The target is a VapC family toxin from a type II toxin-antitoxin system of Desulfocurvibacter africanus: MASRLLLDTCALLWWFGNPGKLSAAARQAIEESDLLVSAVSGYEIALKINLGKLELSMDLGELLVAVKAYPGMRPLPVTMEHAAMAGALPFTHKDPFDRIIVAQAKVEGVKIVTSDAVFEEYGVGVVW

The starting binder is a nanobody (VHH): DVQLQESGGGSVQAGGSLTLSCTASGLISRILLMGWYRQAPGKERELIATIDAEGDIIYKDSVQGRFIITRDNTGDNTKSTVTLQMNRLKPEDTAVYYCNTLLKGLGSRTWGQGTRVTVSS

Computed backbone of the complex, before any changes:
Amino acid sequence: MASRLLLDTCALLWWFGNPGKLSAAARQAIEESDLLVSAVSGYEIALKINLGKLELSMDLGELLVAVKAYPGMRPLPVTMEHAAMAGALPFTHKDPFDRIIVAQAKVEGVKIVTSDAVFEEYGVGVVW
Amino acid sequence: DVQLQESGGGSVQAGGSLTLSCTASGLISRILLMGWYRQAPGKERELIATIDAEGDIIYKDSVQGRFIITRDNTGDNTKSTVTLQMNRLKPEDTAVYYCNTLLKGLGSRTWGQGTRVTVSS
């Protein structure tokens, strides 16, 4: 039974665009696990492109199709429970996208693939 | 681990048609997406069309209805071929067209050498 992991936005982008930036442990975990991709990562990516703050090496539509086509990877919707938990988290970190991802990981009982140690402060397992 | 062979392209007057072809060989079972990007002089590469193994297609808006991508996996499990039929070509379609594949796992994208398309008015 493969465990499930939730990718943060950077890990998702690196996996499809530049996997050499992922640690060896993160790459191995991605290859061995079922993967969740938060819908909030789709919003974050589109928003940052629109604001001129992010350049993708691939088309956003292409990325979204790739997530659906990748064996063992699936989008994770943001539920009311996810959103409510995200709003209730302690104010250790202000980034609303990260707060939603942390809340989803807690509700779903999964670890996060991320290089950002801040996620551990919320009591969520991290793979890196 | 995947090798690409491109063919087609060339010069045509506005309103004309051209066909591009790209054949992938090697570990083709790892291909998630296969298609074309293009790059005009002084511009960034942009997606033109891509198709997945199940036949789901994305086109750039400006080529939708004019360009048709098809994928043929028949008969040869060691090769996968995509074809881009480009109709009603415009001078703004002038670019180098790059076949590419997005693969599962590490080394996620392979690019072809590029095929020049020139559309004169």

The site takes in the target's helical residues W15, F16, G17, P19, E31, G61, E62, V65, A66 and A69, and its loop residues S57, M58, D59, Y70 and P71. Numbering is sequential along each chain and follows no antibody scheme. All structures and binding effects here are computed predictions, not laboratory measurements.

## Round 1: R109Y

The binder's R109, in CDR3, forms a salt bridge with the target's E62. Does R109Y compromise binding?

Yes, predicted binding is severely compromised, and the starting design stays. The variant cannot be placed reliably on the target, probably because neutral tyrosine cannot replace the charge pairing with E62.

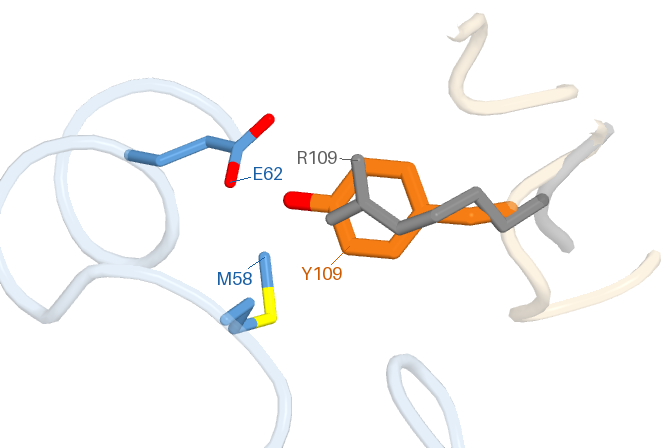
R109Y laid onto the earlier design's pose, with the old side chain gray, the new one orange and the target's M58 and E62 blue. Here and below, any dashes link polar atoms that lie close in one sampled model; the text counts only contacts that most of the models share.

## Round 2: I58T and S108Y

The binder's I58, in CDR2, rests against the target's G61 and V65, while S108, in CDR3, hydrogen-bonds to the target's F16 backbone. Do I58T and S108Y improve on the starting design?

No, predicted binding declines sharply, and both are dropped. No dependable pose emerges. Threonine may weaken a nonpolar contact, or tyrosine may not fit where serine does, but the effects cannot be separated.

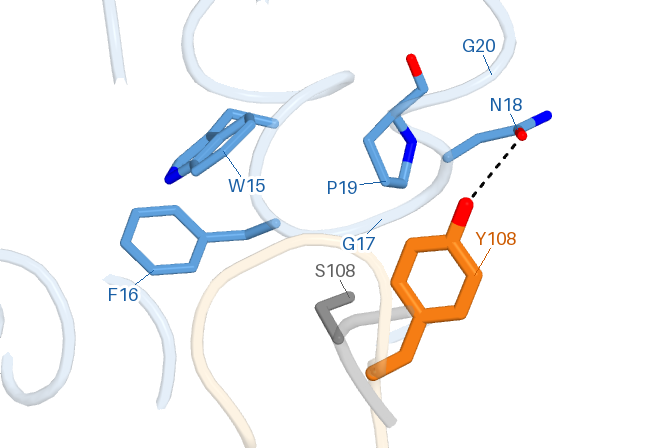
S108Y beside the target's W15 through G20.

## Round 3: E54G and I58L

In the binder's CDR2, E54 has no lasting target contact, and I58 meets the target's G61 and V65. Do E54G and I58L reduce binding?

No, they increase predicted binding, and this becomes the best design so far. L58 keeps the same partners, G54 has none, and the binder's D52 now touches the target's A69. Leucine may fit the helix better, or glycine may let the loop adjust; neither is tested alone.

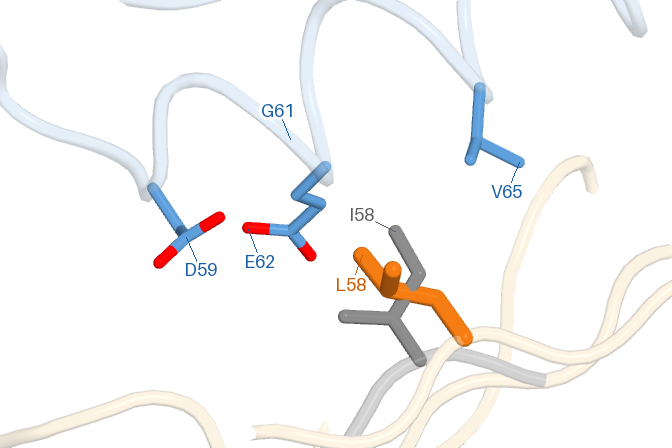
I58L with the target's D59, G61, E62 and V65.

## Round 4: L32F and G105D

The binder's L32, in CDR1, lies against the target's A66, A69 and Y70, and G105, in CDR3, grazes the target's W15 and Y70. Would you expect L32F and G105D to loosen the hold?

Yes, the modelled hold loosens, and neither is kept. F32 adds the target's F16 and P71, while D105 finds no steady partner. The binder's L102 gains contact with E62, and its K104 backbone hydrogen-bonds to Y70. However, its L33 leaves E62 and A66, and its Y37 loses a hydrogen bond to the target's D59 backbone. These losses seem to outweigh the gains.

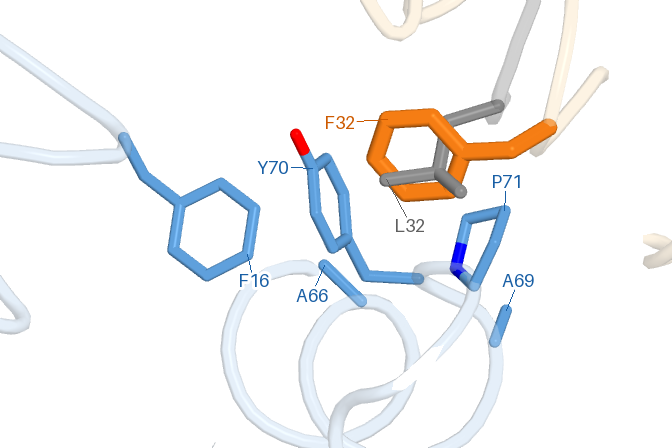
L32F among the target's F16, A66, A69, Y70 and P71.

## Round 5: R109S

The binder's R109 still pairs with the target's E62. What is the binding outcome of R109S?

The prediction is a large reduction, so arginine stays. The variant has no trustworthy pose. Small serine fares as badly as bulky tyrosine, which points to the lost charge as the cause.

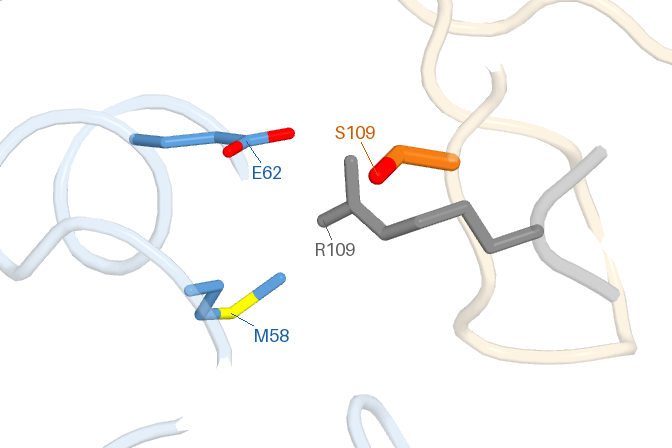
R109S near the target's M58 and E62.

## Round 6: L58R

The binder's L58 covers the target's G61 and V65. Does L58R compromise binding?

Yes, predicted binding suffers greatly, and leucine remains. With no reliable complex to inspect, a likely explanation is that a long, charged side chain suits this small nonpolar patch poorly, despite the acidic residues nearby.

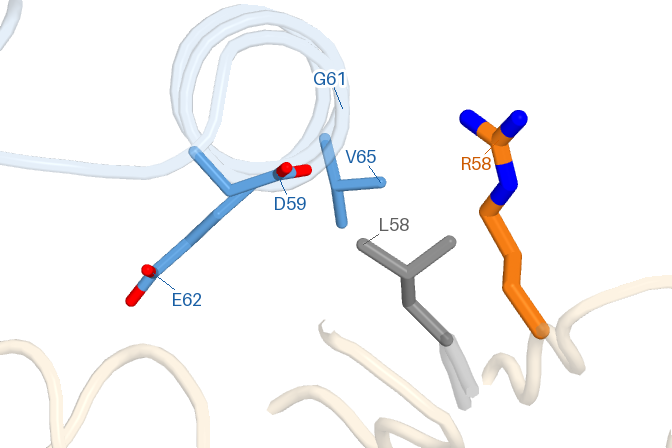
L58R with the target's D59, G61, E62 and V65.

## Round 7: L106E

The binder's L106, in CDR3, leans on the target's W15, P19 and R27. Compared with the best design so far, does the L106E version bind better?

No, predicted binding is on a par, and the mutation is not adopted. E106 only brushes P19 and forms no salt bridge with R27. The leucine's contacts apparently contribute little.

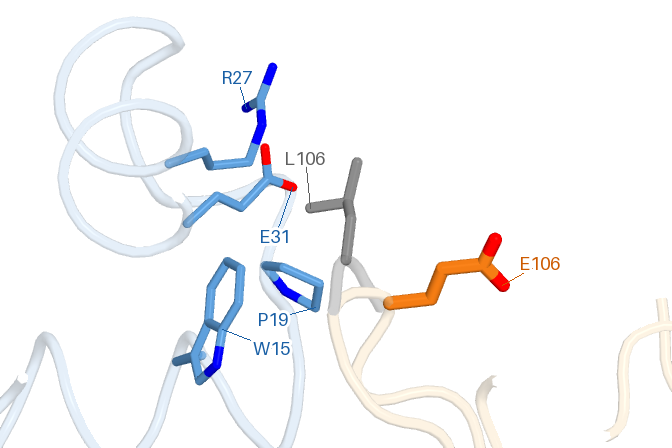
L106E with the target's W15, P19, R27 and E31.

## Round 8: L106W and R109L

The binder's L106 touches the target's W15, P19 and R27, and its R109 pairs with E62. Do L106W and R109L reduce binding?

Yes, computed binding falls steeply, and both are discarded. No convincing pose is found. Losing the positive charge at 109 could explain this alone, as in rounds 1 and 5, so the effect of tryptophan remains unknown.

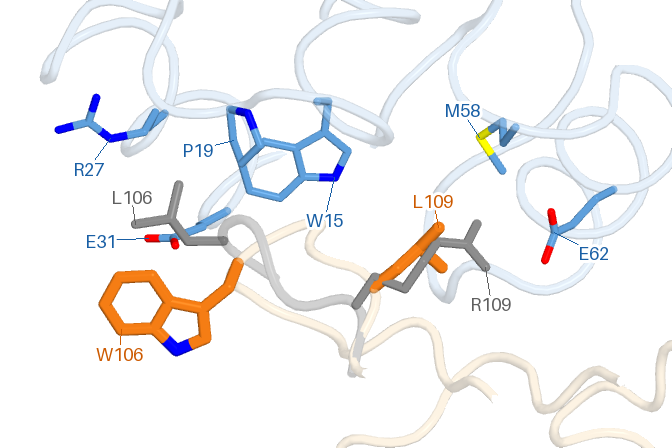
L106W and R109L laid onto the earlier design's pose, with the target's W15, P19, R27, E31, M58 and E62.

## Round 9: L33V and G105F

The binder's L33, in CDR1, sits against the target's E62 and A66, and its G105 skims W15 and Y70. Would you expect L33V and G105F to loosen the hold?

Yes, the predicted hold is far looser, and neither carries forward. The binder's placement becomes uncertain. Valine may be too short to reach the helix, phenylalanine may crowd the space at glycine, or both.

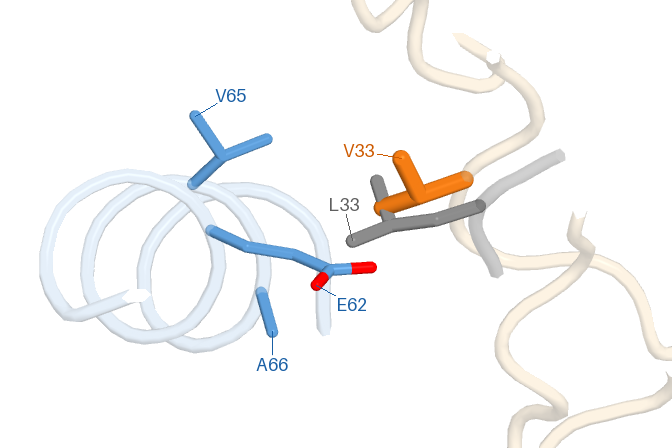
L33V facing the target's E62, V65 and A66.

## Round 10: K104I and R109K

In the binder's CDR3, K104 lies along the target's Y70 and P71, and R109 bridges to E62. What is the binding outcome of K104I with R109K?

An improvement is predicted, making this the best design so far. K109 preserves the salt bridge, and I104 contacts Y70. The binder's L102 gains the target's M58, while its L106 eases off P19. Lysine appears to supply the needed charge, and isoleucine may suit the aromatic ring, though neither can be credited separately.

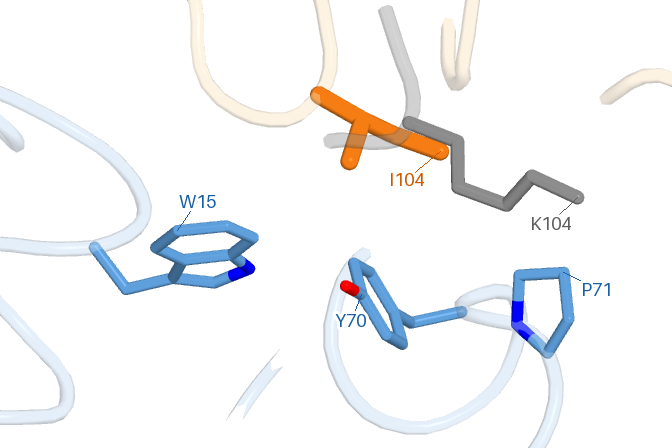
K104I beside the target's W15, Y70 and P71.

## Round 11: L32I and L102F

The binder's L32 now contacts the target's F16, A66, A69 and Y70, and its L102, in CDR3, meets the target's M58. Do L32I and L102F compromise binding?

Yes, predicted binding is far weaker, and both leucines stay. The variant has no well-defined pose. Both replacements are hydrophobic, so shape is the likely trouble, whether branching near the backbone at 32 or a rigid ring at 102.

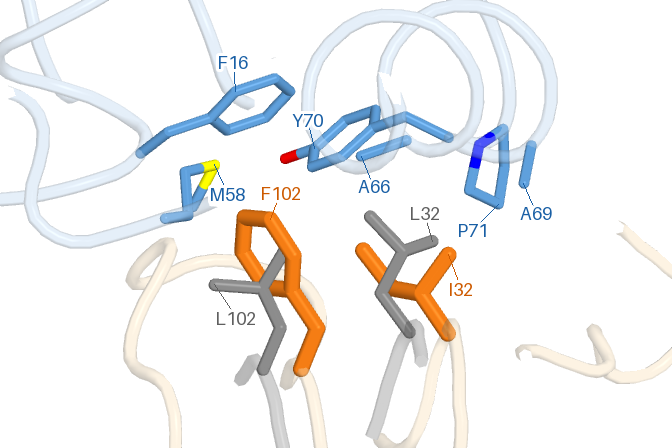
L32I and L102F with the target's F16, M58, A66, A69, Y70 and P71.

## Round 12: I104P

The binder's I104 rests on the target's Y70. Does the I104P version bind better than the best design so far?

Yes, predicted binding improves, and proline carries forward. P104 nestles against the target's W15, F16 and Y70, and the binder's G105 gains a backbone-to-backbone hydrogen bond with W15. Proline's ring often sits well on aromatic side chains, and its restricted backbone may position the loop for that bond.

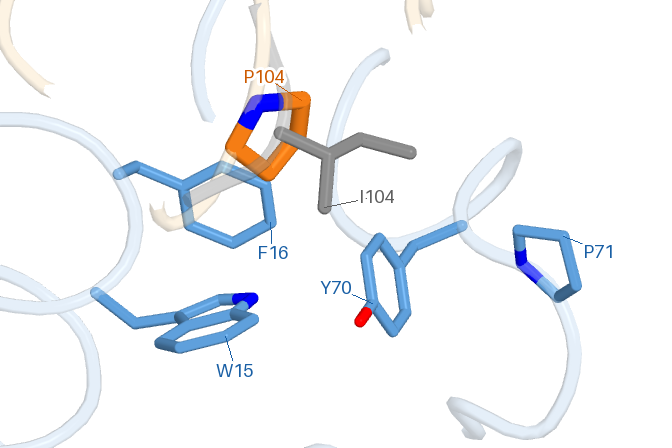
I104P among the target's W15, F16, Y70 and P71.

## Round 13: K109S

The binder's K109 holds the salt bridge to the target's E62. Does K109S reduce binding?

Yes, it greatly reduces predicted binding, and lysine is retained. S109 makes no stable contact, the binder shifts, and its R30 loses a salt bridge with the target's E31. Even with the remodelled CDR3, the charge at 109 seems to anchor the pose.

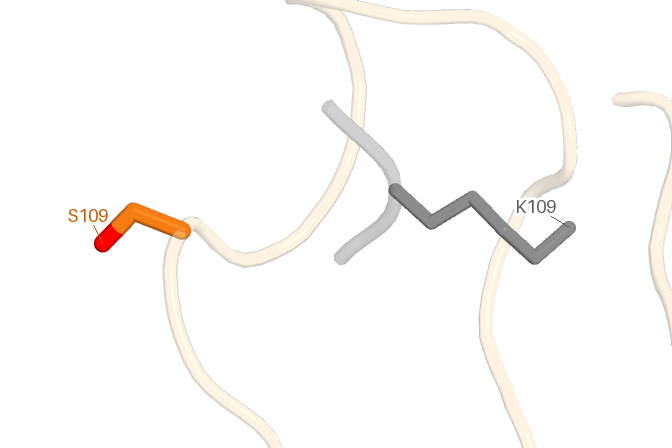
K109S with the old binder laid onto the new pose and no target residue close enough to draw.

## Round 14: L33D

The binder's L33 lies against the target's E62, V65 and A66. Would you expect L33D to loosen the hold?

Yes, the computed hold loosens drastically, and the mutation is rejected. No credible pose remains. Aspartate probably removes nonpolar contact while bringing a repelling charge close to E62.

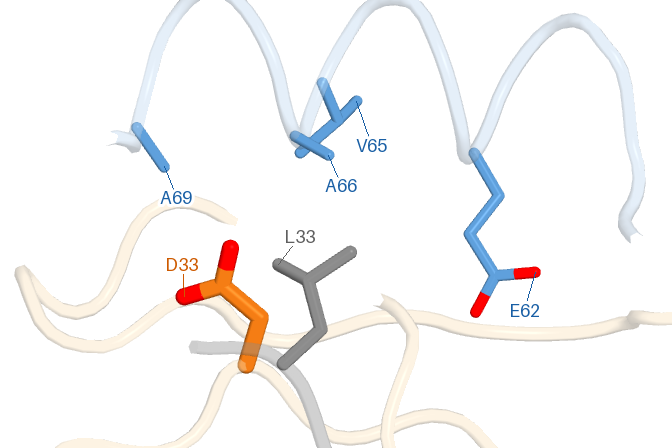
L33D laid onto the earlier design's pose, with the target's E62, V65, A66 and A69.

## Round 15: R30K

The binder's R30, in CDR1, forms a salt bridge with the target's E31. What is the binding outcome of R30K?

No meaningful shift is predicted, and arginine stays. K30 has no steady partner, which suggests that this salt bridge matters much less than the one to E62.

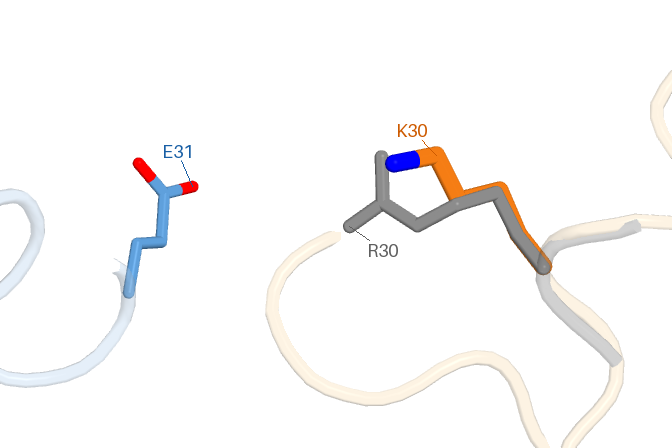
R30K near the target's E31.

## Round 16: L102M

The binder's L102 touches the target's M58. Does L102M compromise binding?

No, predicted binding is about the same, and leucine is kept. M102 reaches the target's F16, M58, E62 and A66, but the binder's L33 loses its contact with E62. Flexible methionine may simply redistribute the packing.

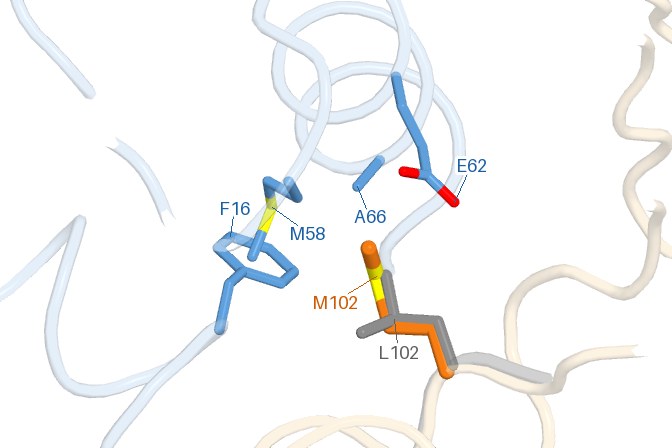
L102M with the target's F16, M58, E62 and A66.

## Round 17: L58I and L106S

The binder's L58 sits on the target's G61 and V65, while its L106 now only grazes P19. Do L58I and L106S improve on the best design so far?

No, predicted binding declines, and both are dropped. I58 keeps V65 but loses G61, and S106 still brushes P19. Rounds 3 and 7 make position 58 the likelier cause, although this pair does not isolate it.

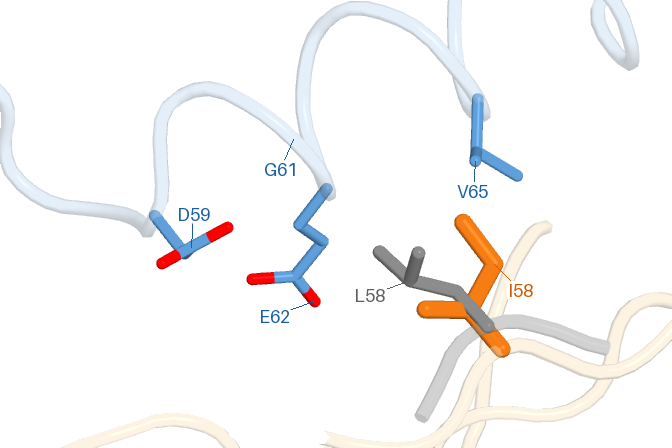
L58I with the target's D59, G61, E62 and V65.

## The resulting design

The best design overall carries E54G, I58L, K104P and R109K, has a confidently modelled interface, and is predicted to bind far better than the start: DVQLQESGGGSVQAGGSLTLSCTASGLISRILLMGWYRQAPGKERELIATIDAGGDILYKDSVQGRFIITRDNTGDNTKSTVTLQMNRLKPEDTAVYYCNTLLPGLGSKTWGQGTRVTVSS

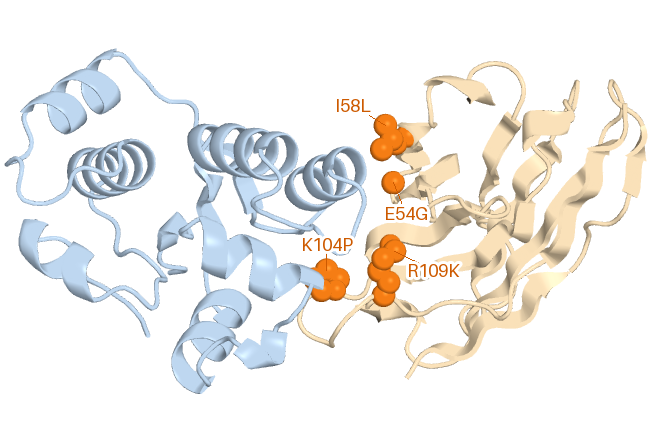
The whole final complex, with the target pale blue, the binder pale orange and side chains that differ from the start as orange spheres.

## What this target wants

The predictions most clearly favor a positive charge at binder position 109, opposite the target's E62. Arginine and lysine both serve, while every variant with a neutral residue there fares far worse.

They also favor leucines at binder positions 32, 33 and 58, along the target's surface from G61 to Y70, and leucine or methionine at 102, by the target's M58. Proline is preferred at 104, against the target's W15, F16 and Y70, with the binder's G105 supplying a backbone hydrogen bond. The framework's Y37 and L47 contact the target's D59 and E62 but are never varied. Binder positions 30 and 106 look more forgiving.

The predictions argue against aspartate at 33 and arginine at 58. On the weaker evidence of paired mutations, they also discourage reshaping the leucines at 32, 33 and 58, placing a ring at 102 or 108, or enlarging G105. Extra contacts alone do not assure better predicted binding, particularly when existing ones are lost in exchange.